A tyrosine stands out from a helix of bacterial Archease, the target here, on a face where hydrophobic side chains lie among acidic ones. The binder set against this face is a 74-residue miniprotein.

Target sequence: MKVEEIRYEVIEHTADFAFEIQAPDFRQLLRLAVLAVVDAGWGLETIEPGHSSHKFTVPAQDREMAIFLALSEALYLIDALELIPGAVKIQSAIGDGLDIQFDCDQLDLERHSHRMAFKAVTLHGLQVDETEDGLKATILMDI

Starting binder: MVYFRHLFKEGGKMKIRMKLDDGSELLIPLDKMSKEEIKKEIDKFLEENKDKLGKFAEEIKKRQFERVDEHFNQ

In silico complex, binder last:
């Protein structure tokens, strides 16, 4: 028997960007998810919140749903309204929801560092796990 | 893979795009359809793909309808 040579090719139709965040509780995890996406895409150090604020509510009973909705809202602001979140504030809403406020800068391609363009949050790659020290999120973005 | 591009600008025009890993795709040019037609197309696409989207379908619909309303109401 001769030694077998094998070849295979990993084929990917879209390039994905995956990252992991950790936080001691869910509100900090959700805040970090938004800020990490903004930093990876634009560079958080160049973003000066104070131009406007944007408020919305997410249901809090499903952690992946809440992160999905918050990240999707950030991409909507950037892509449709040319506003880029630079700070995130979270409060309890009436019922079991979370009230989220994004404090935004006006997007300016000459002032803001452009690193990566995210098209969407990948729905089935989003996962929150409990850890000894709090929570961990795995987030997959489509680029 | 399932993703949405909510409302976005491309070539100065507002669009919605939803795409699934089976090749199903919805692309809506907001300047060529009425608000009601846009909502009907979104609802149809999400209902047709409810098995893949599961619990996310209703939340996506709710927020996309709000974004469409905001766009047409300024």
């Amino acid at each position: 028997m001769k030694v077998e040579e094998i070849r295979y090719e990993v084929i990917e139709h879209t390039a994905d960007f995956a990252f992991e965040i950790q936080a001691p509780d869910f509100r900090q995890l959700l805040r970090l998810a938004v800020l990490a996406v903004v930093d990876a895409g634009w560079g958080l150090e160049t973003i000066e919140p104070g131009h406007s604020s944007h408020k919305f509510t997410v249901p809090a009973q499903d952690r992946e749903m809440a992160i999905f909705l918050a990240l999707s809202e950030a991409l909507y602001l950037i892509d449709a309204l040319e506003l880029i979140p630079g700070a995130v504030k979270i409060q309890s809403a009436i019922g079991d929801g979370l009230d989220i406020q994004f404090d935004c800068d006006q997007l300016d391609l000459e002032r803001h560092s452009h690193r990566m363009a995210f098209k969407a949050v990948t729905l089935h790659g989003l996962q929150v796990d409990e850890t000894e020290d709090g929570l961990k999120a795995t987030i997959l973005m489509d680029i | 893979m399932v993703y949405f591009r909510h409302l976005f600008k491309e070539g100065g025009k507002m669009k919605i795009r939803m795409k699934l890993d089976d090749g199903s795709e919805l692309l809506i040019p907001l300047d060529k359809m009425s608000k009601e037609e846009i909502k009907k197309e979104i609802d149809k696409f999400l209902e047709e793909n409810k098995d893949k989207l599961g619990k996310f379908a209703e939340e996506i619909k709710k927020r996309q309808f709000e974004r469409v309303d905001e766009h047409f109401n300024q």

All the structures and outcomes that follow are computed by a model, and none has been measured.

The binder meets that tyrosine, target Tyr76, and its surroundings mainly through its first strand and second helix. Each trial mutates the working design, the best binder so far, which is initially the starting sequence.

Trial 1 is Phe4Lys/Leu7Trp/Arg63Trp. On the first strand, Phe4 grazes target Phe68 and Ala120, and Leu7 rests on Tyr76. On the second helix, Arg63 forms a salt bridge with target Glu73. How does the trio fare?

Prediction: It performs about the same in silico and is set aside. Trp7 stays on Tyr76, while Trp63 covers target Leu69, Ser72 and Tyr76 and hydrogen-bonds to Glu73. Lys4 makes only faint contact. Helpful and harmful effects may be cancelling.

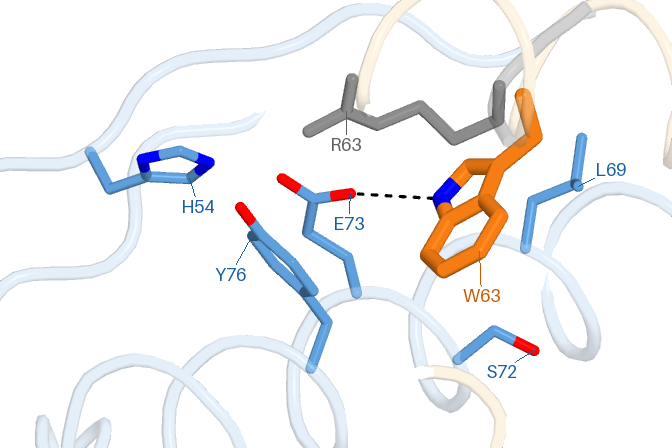
Arg63Trp near target Leu69, Ser72, Glu73 and Tyr76, with the old side chain gray, the new one orange and target residues blue. These views use one predicted model apiece and draw its polar contacts as dashes; the text follows the consensus of the predictions, so the two can differ.

Trial 2 is Met1Leu/Met14Ser/Arg67Glu. Met1 touches target Asp142, Met14 on the second strand meets Ala80, and helical Arg67 pairs with Glu73 while leaning on Tyr76. What happens?

Prediction: The variant is a poorer predicted binder. Leu1 moves to target Thr122, Ser14 has no steady partner, and Glu67 keeps Tyr76 but loses the salt bridge. An acid probably suits this acidic area badly, though any of the three could be responsible.

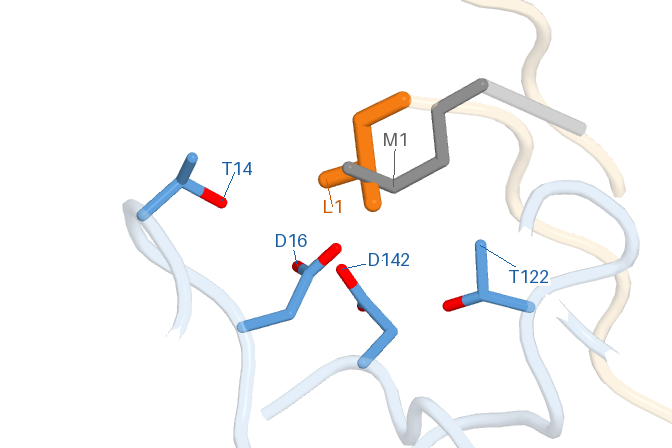
Met1Leu near target Thr122 and Asp142.

Trial 3 is Val2Ser/Leu7Trp/Arg63Trp. Val2, in the opening loop, touches target Leu123 and His124 and makes a backbone hydrogen bond with Leu123. Leu7 lies on Tyr76, and Arg63 pairs with Glu73. How does this combination compare?

Prediction: It outperforms in silico and becomes the working design. The tryptophans sit as in trial 1, while Ser2 only skims the target and binder Arg5 loses its salt bridge to Asp79. Broad rings around Tyr76 plausibly help. The difference from trial 1 lies in keeping Phe4, adding Ser2, or both.

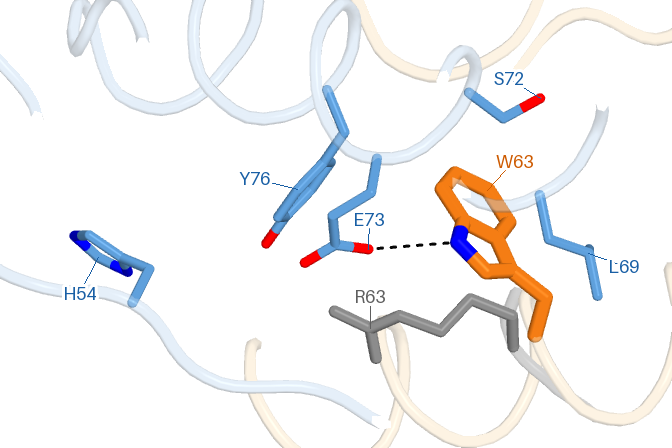
Arg63Trp near target Leu69, Ser72, Glu73 and Tyr76.

Trial 4 is His6Lys. This strand histidine hydrogen-bonds to the target backbone at Ser72 and Tyr76 and nestles against Leu75 and Tyr76. What does lysine do here?

Prediction: It brings a predicted loss. Lys6 gives up those contacts and merely brushes target Lys119. A flexible, positive chain near another lysine is probably a poor substitute for a compact ring.

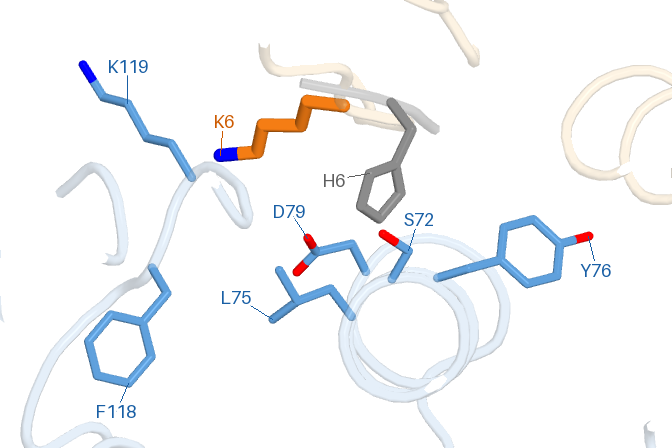
His6Lys near target Ser72, Leu75, Tyr76 and Lys119.

Trial 5 is Trp7Leu, which restores the original residue where tryptophan lies against target Tyr76. Does the choice matter?

Prediction: The leucine version underperforms in silico. Leu7 still reaches Tyr76, but probably covers less of it than an indole ring does. This single change shows that Trp7 contributes to the working design.

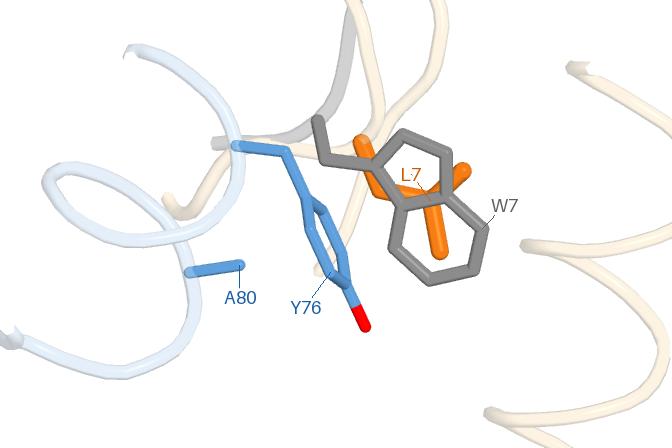
Trp7Leu near target Tyr76 and Ala80.

Trial 6 is Ser2Arg/Phe4Val/Ile60Tyr. Ser2 lightly touches target Thr122, Leu123 and His124, while Phe4 and helical Ile60 both press on Phe68. What is the net effect?

Prediction: The result is a predicted loss. Arg2 makes a backbone hydrogen bond with Leu123 and Tyr60 stays on Phe68, but Val4 hardly reaches that ring. Looser packing around Phe68 may be the cost, although no mutation is isolated.

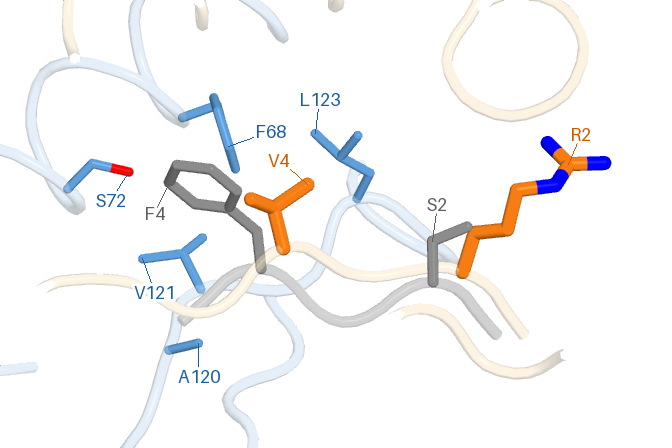
Phe4Val and Ser2Arg near target Phe68, Ala120, Val121 and Leu123.

Trial 7 is Phe8His, at a strand residue in faint contact with target Asp79. How does a more polar ring fare?

Prediction: There is no clear change in silico, so Phe8 stays. His8 is just as loosely engaged with Asp79, suggesting that this position adds little to the interface.

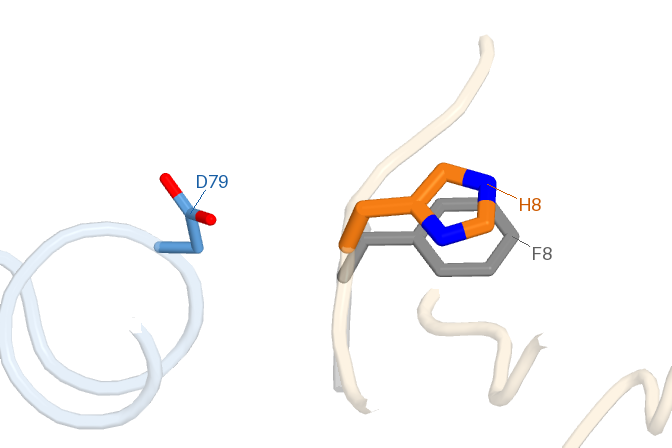
Phe8His near target Asp79.

Trial 8 is Trp63Asn. The tryptophan spans target Leu69, Ser72 and Tyr76 and hydrogen-bonds to Glu73. What follows from a small amide in its place?

Prediction: This is a far poorer predicted binder. Asn63 retains only a glancing contact with Glu73, and a new hydrogen bond from binder Arg67 to the Ser72 backbone does not compensate. Asparagine can donate a hydrogen bond too, but apparently lacks the reach and nonpolar area needed here.

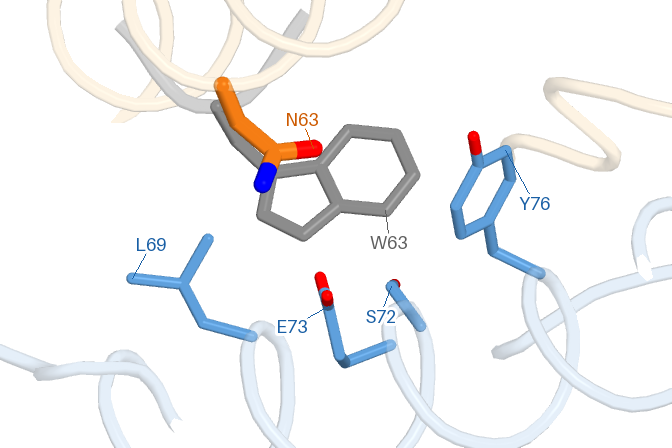
Trp63Asn near target Leu69, Ser72, Glu73 and Tyr76.

Trial 9 is Phe56Leu. From the second helix, Phe56 fits against the hydrophobic target residues Met65, Phe68 and Leu123. How does an aliphatic side chain compare?

Prediction: It underperforms in silico. Leu56 touches the same three residues, so the contacts alone do not explain the loss. The larger, flatter ring may fill the space better.

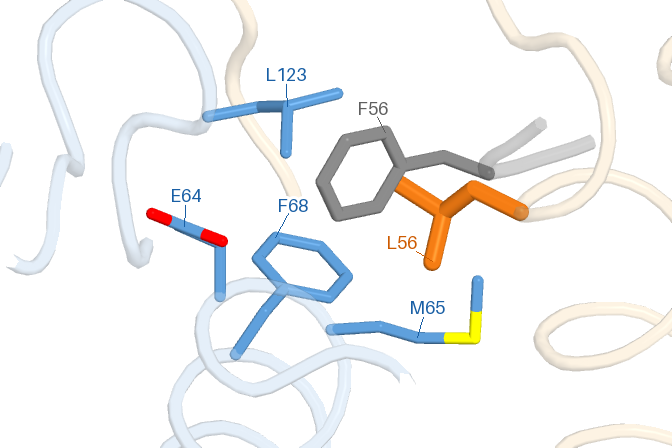
Phe56Leu near target Met65, Phe68 and Leu123.

Trial 10 is Phe56Glu, replacing the same ring against target Met65, Phe68 and Leu123. What does an acid do?

Prediction: It causes a large predicted loss. Glu56 loses Phe68 and sits near the like charge of target Asp62, whose salt bridge with binder Lys55 disappears. Repulsion and a charge in a greasy patch probably add to the cost of removing the ring.

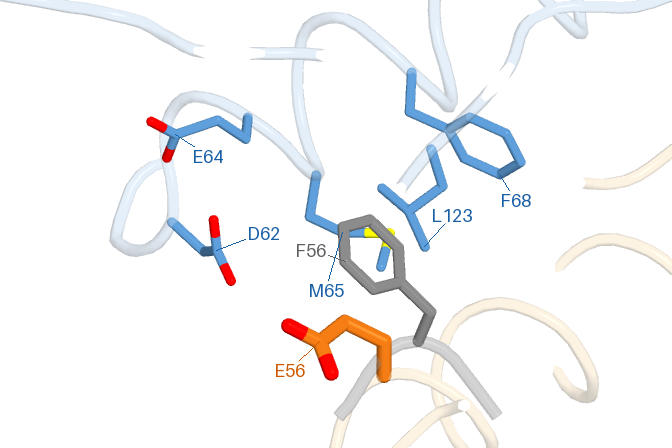
Phe56Glu near target Asp62, Met65, Phe68 and Leu123.

Trial 11 is Phe4Tyr, adding a hydroxyl to a ring that rests on target Phe68. What is the outcome?

Prediction: The two designs are about level in silico, and Phe4 is kept. Tyr4 leaves Phe68 and grazes target Ala120 and Asp142, so the contact between position 4 and Phe68 seems dispensable.

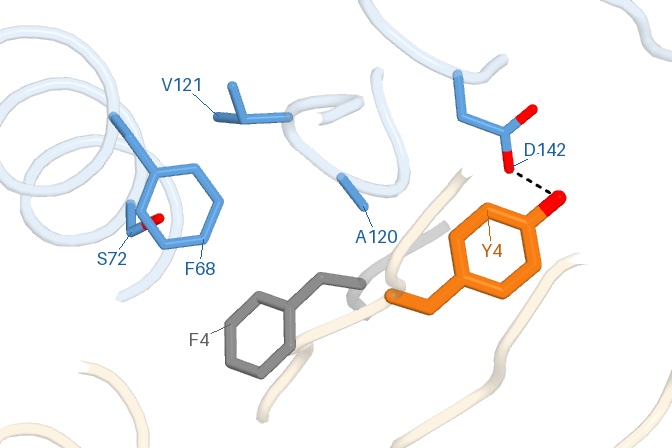
Phe4Tyr near target Phe68, Ala120 and Asp142.

Trial 12 is His6Phe. The histidine hydrogen-bonds to the backbone of target Ser72 and Tyr76 and touches Leu75. How does a nonpolar ring perform?

Prediction: It brings neither a predicted gain nor a loss, and His6 remains. Phe6 settles against Phe68 and Ser72, and binder Lys9 gains a salt bridge with target Glu82. These contacts may offset the lost hydrogen bonds, as lysine's faint contact did not.

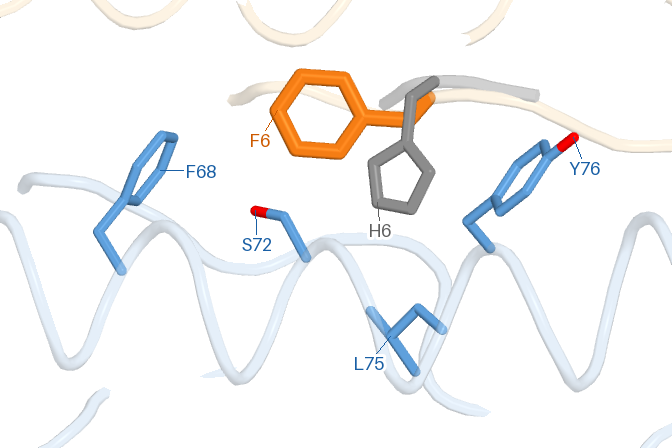
His6Phe near target Phe68, Ser72, Leu75 and Tyr76.

Trial 13 is Arg5Met. This strand arginine lies against target Lys119, placing two positive charges close together. What does methionine change?

Prediction: It yields a predicted gain and is carried forward. The binder shifts, and Met5 lands on target Phe68. Binder Tyr3 now meets Phe68 and Leu123 and makes a backbone hydrogen bond with Leu123, while Phe4 leaves Phe68 and His6 leaves Leu75. Relief of repulsion and new hydrophobic packing probably both contribute.

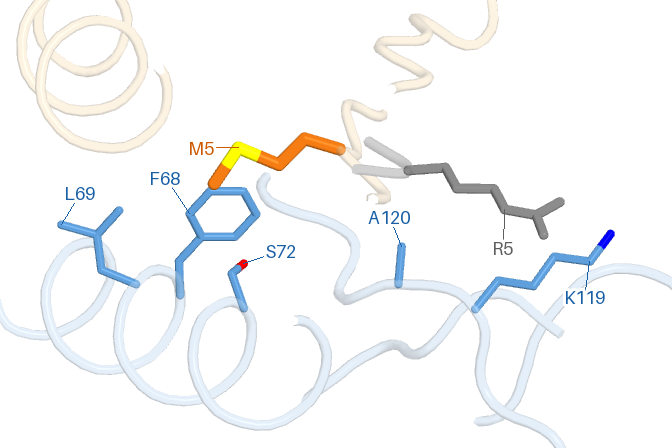
Arg5Met near target Phe68 and Lys119.

Trial 14 is Met5Phe, at the residue now resting on target Phe68. How does a ring compare?

Prediction: It makes little difference in silico, so Met5 stays. Phe5 keeps Phe68 and adds Ser72. Either uncharged, hydrophobic side chain seems to serve.

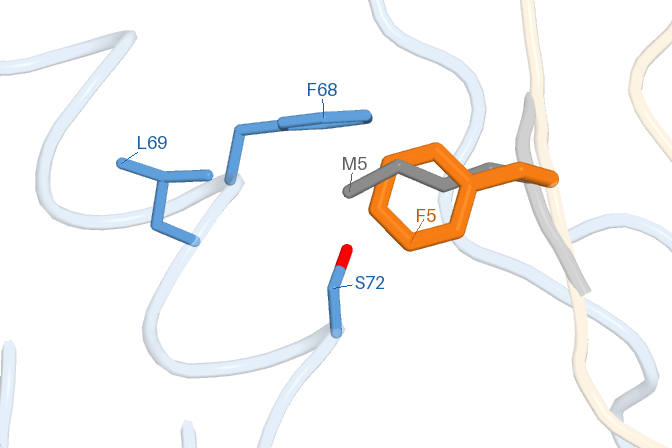
Met5Phe near target Phe68, Leu69 and Ser72.

Trial 15 is Tyr3Phe. The tyrosine sits against target Phe68 and Leu123, its backbone hydrogen-bonded to the latter. What does removing its hydroxyl do?

Prediction: The variant is a better predicted binder and becomes the working design. Phe3 keeps the same contacts, and binder Ser2 gains one with target His124. The hydroxyl may have been costly to bury between nonpolar neighbours.

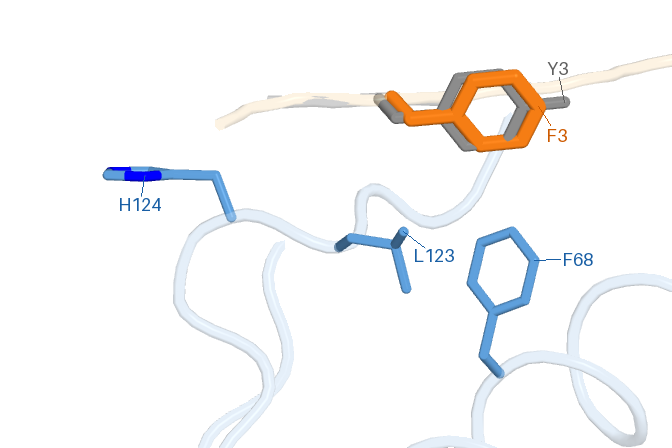
Tyr3Phe near target Phe68, Leu123 and His124.

Trial 16 is Trp7Phe/Lys9Ser/Arg67Ile. Trp7 covers target Tyr76 and Ala80, Lys9 pairs with Glu82, and Arg67 pairs with Glu73 while touching Tyr76. How do these substitutions fare together?

Prediction: They underperform by a wide margin in silico. Phe7 keeps both partners and Ile67 stays on Tyr76, but Ser9 has no steady contact and both salt bridges vanish. Lost charge pairing is a likely cause, though the smaller ring may share the blame.

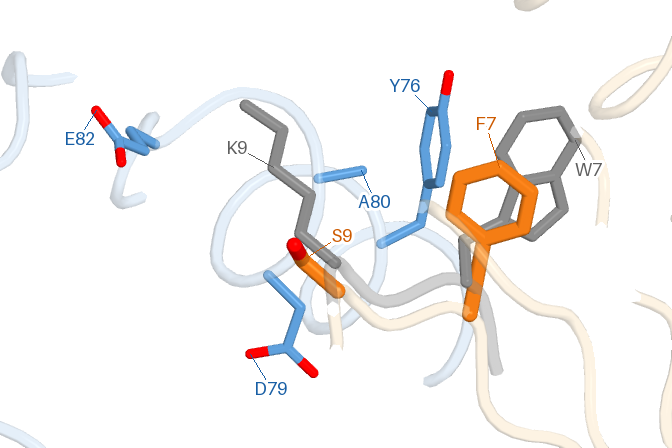
Trp7Phe and Lys9Ser near target Tyr76, Ala80 and Glu82.

Trial 17 is Phe3Leu/Phe56Leu/Ile60Val. Phe3 contacts target Phe68 and Leu123, Phe56 contacts Met65 and Leu123, and Ile60 meets Phe68. What happens with three smaller hydrophobic residues?

Prediction: The predicted loss is large. Leu56 touches Met65, Phe68 and Leu123, but Leu3 and Val60 scarcely reach Phe68. The backbone hydrogen bond to Leu123 and the salt bridge from binder Lys55 to Asp62 both disappear. The patch is probably underfilled, and only Phe56Leu has been shown to cost something alone.

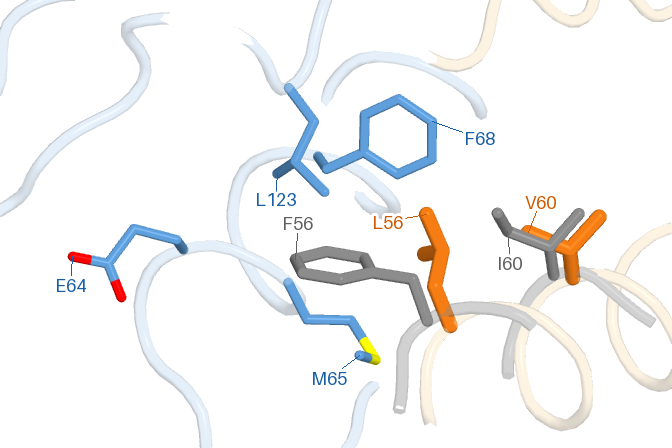
Phe56Leu and Ile60Val near target Met65, Phe68 and Leu123.

Trial 18 is Lys55His. This helical lysine forms a salt bridge with target Asp62 and leans on Met65. How does histidine do?

Prediction: The designs are roughly tied in silico, and Lys55 is retained. His55 keeps Met65 and hydrogen-bonds to Asp62, suggesting that a polar partner is enough here.

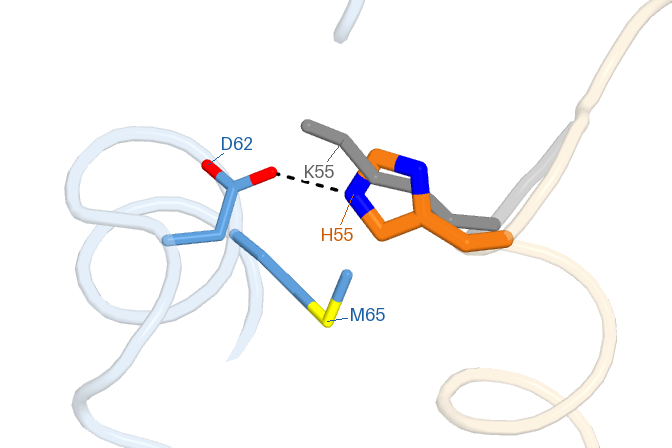
Lys55His near target Asp62 and Met65.

The best design overall comes from trial 15 and carries Val2Ser/Tyr3Phe/Arg5Met/Leu7Trp/Arg63Trp. It is a far better predicted binder than the start, with a confidently modelled interface.

Final binder: MSFFMHWFKEGGKMKIRMKLDDGSELLIPLDKMSKEEIKKEIDKFLEENKDKLGKFAEEIKKWQFERVDEHFNQ

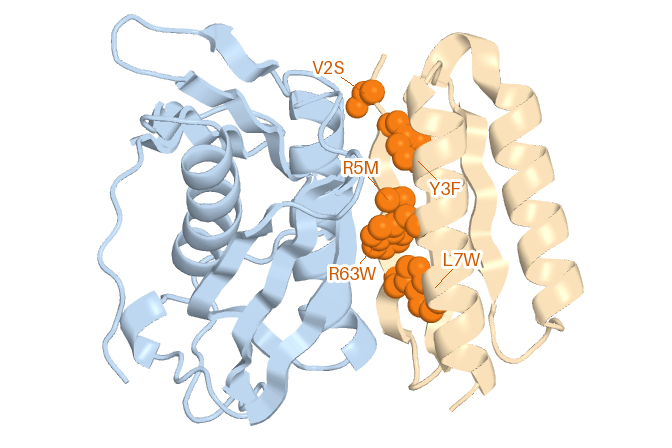
The final complex, with the target pale blue, the binder pale orange and side chains that differ from the start as orange spheres.

The predictions favor a binder that covers two patches on Archease. Around target Tyr76, they favor tryptophan at binder positions 7 and 63, the latter also hydrogen-bonding to Glu73. Around target Met65, Phe68 and Leu123, they favor phenylalanine at 3 and 56 and methionine or phenylalanine at 5, with Ile60 completing the cluster.

At the edges, they favor keeping Lys9 and Arg67 opposite target Glu82 and Glu73, although neither is tested alone. Position 55 accepts lysine or histidine beside Asp62, and positions 4, 6 and 8 each tolerate another ring. The predictions disfavor positive side chains at 5 and 6 near target Lys119, an acid at 56 near Asp62, a hydroxyl on the ring at 3, and smaller residues in place of the large rings that fill the two patches.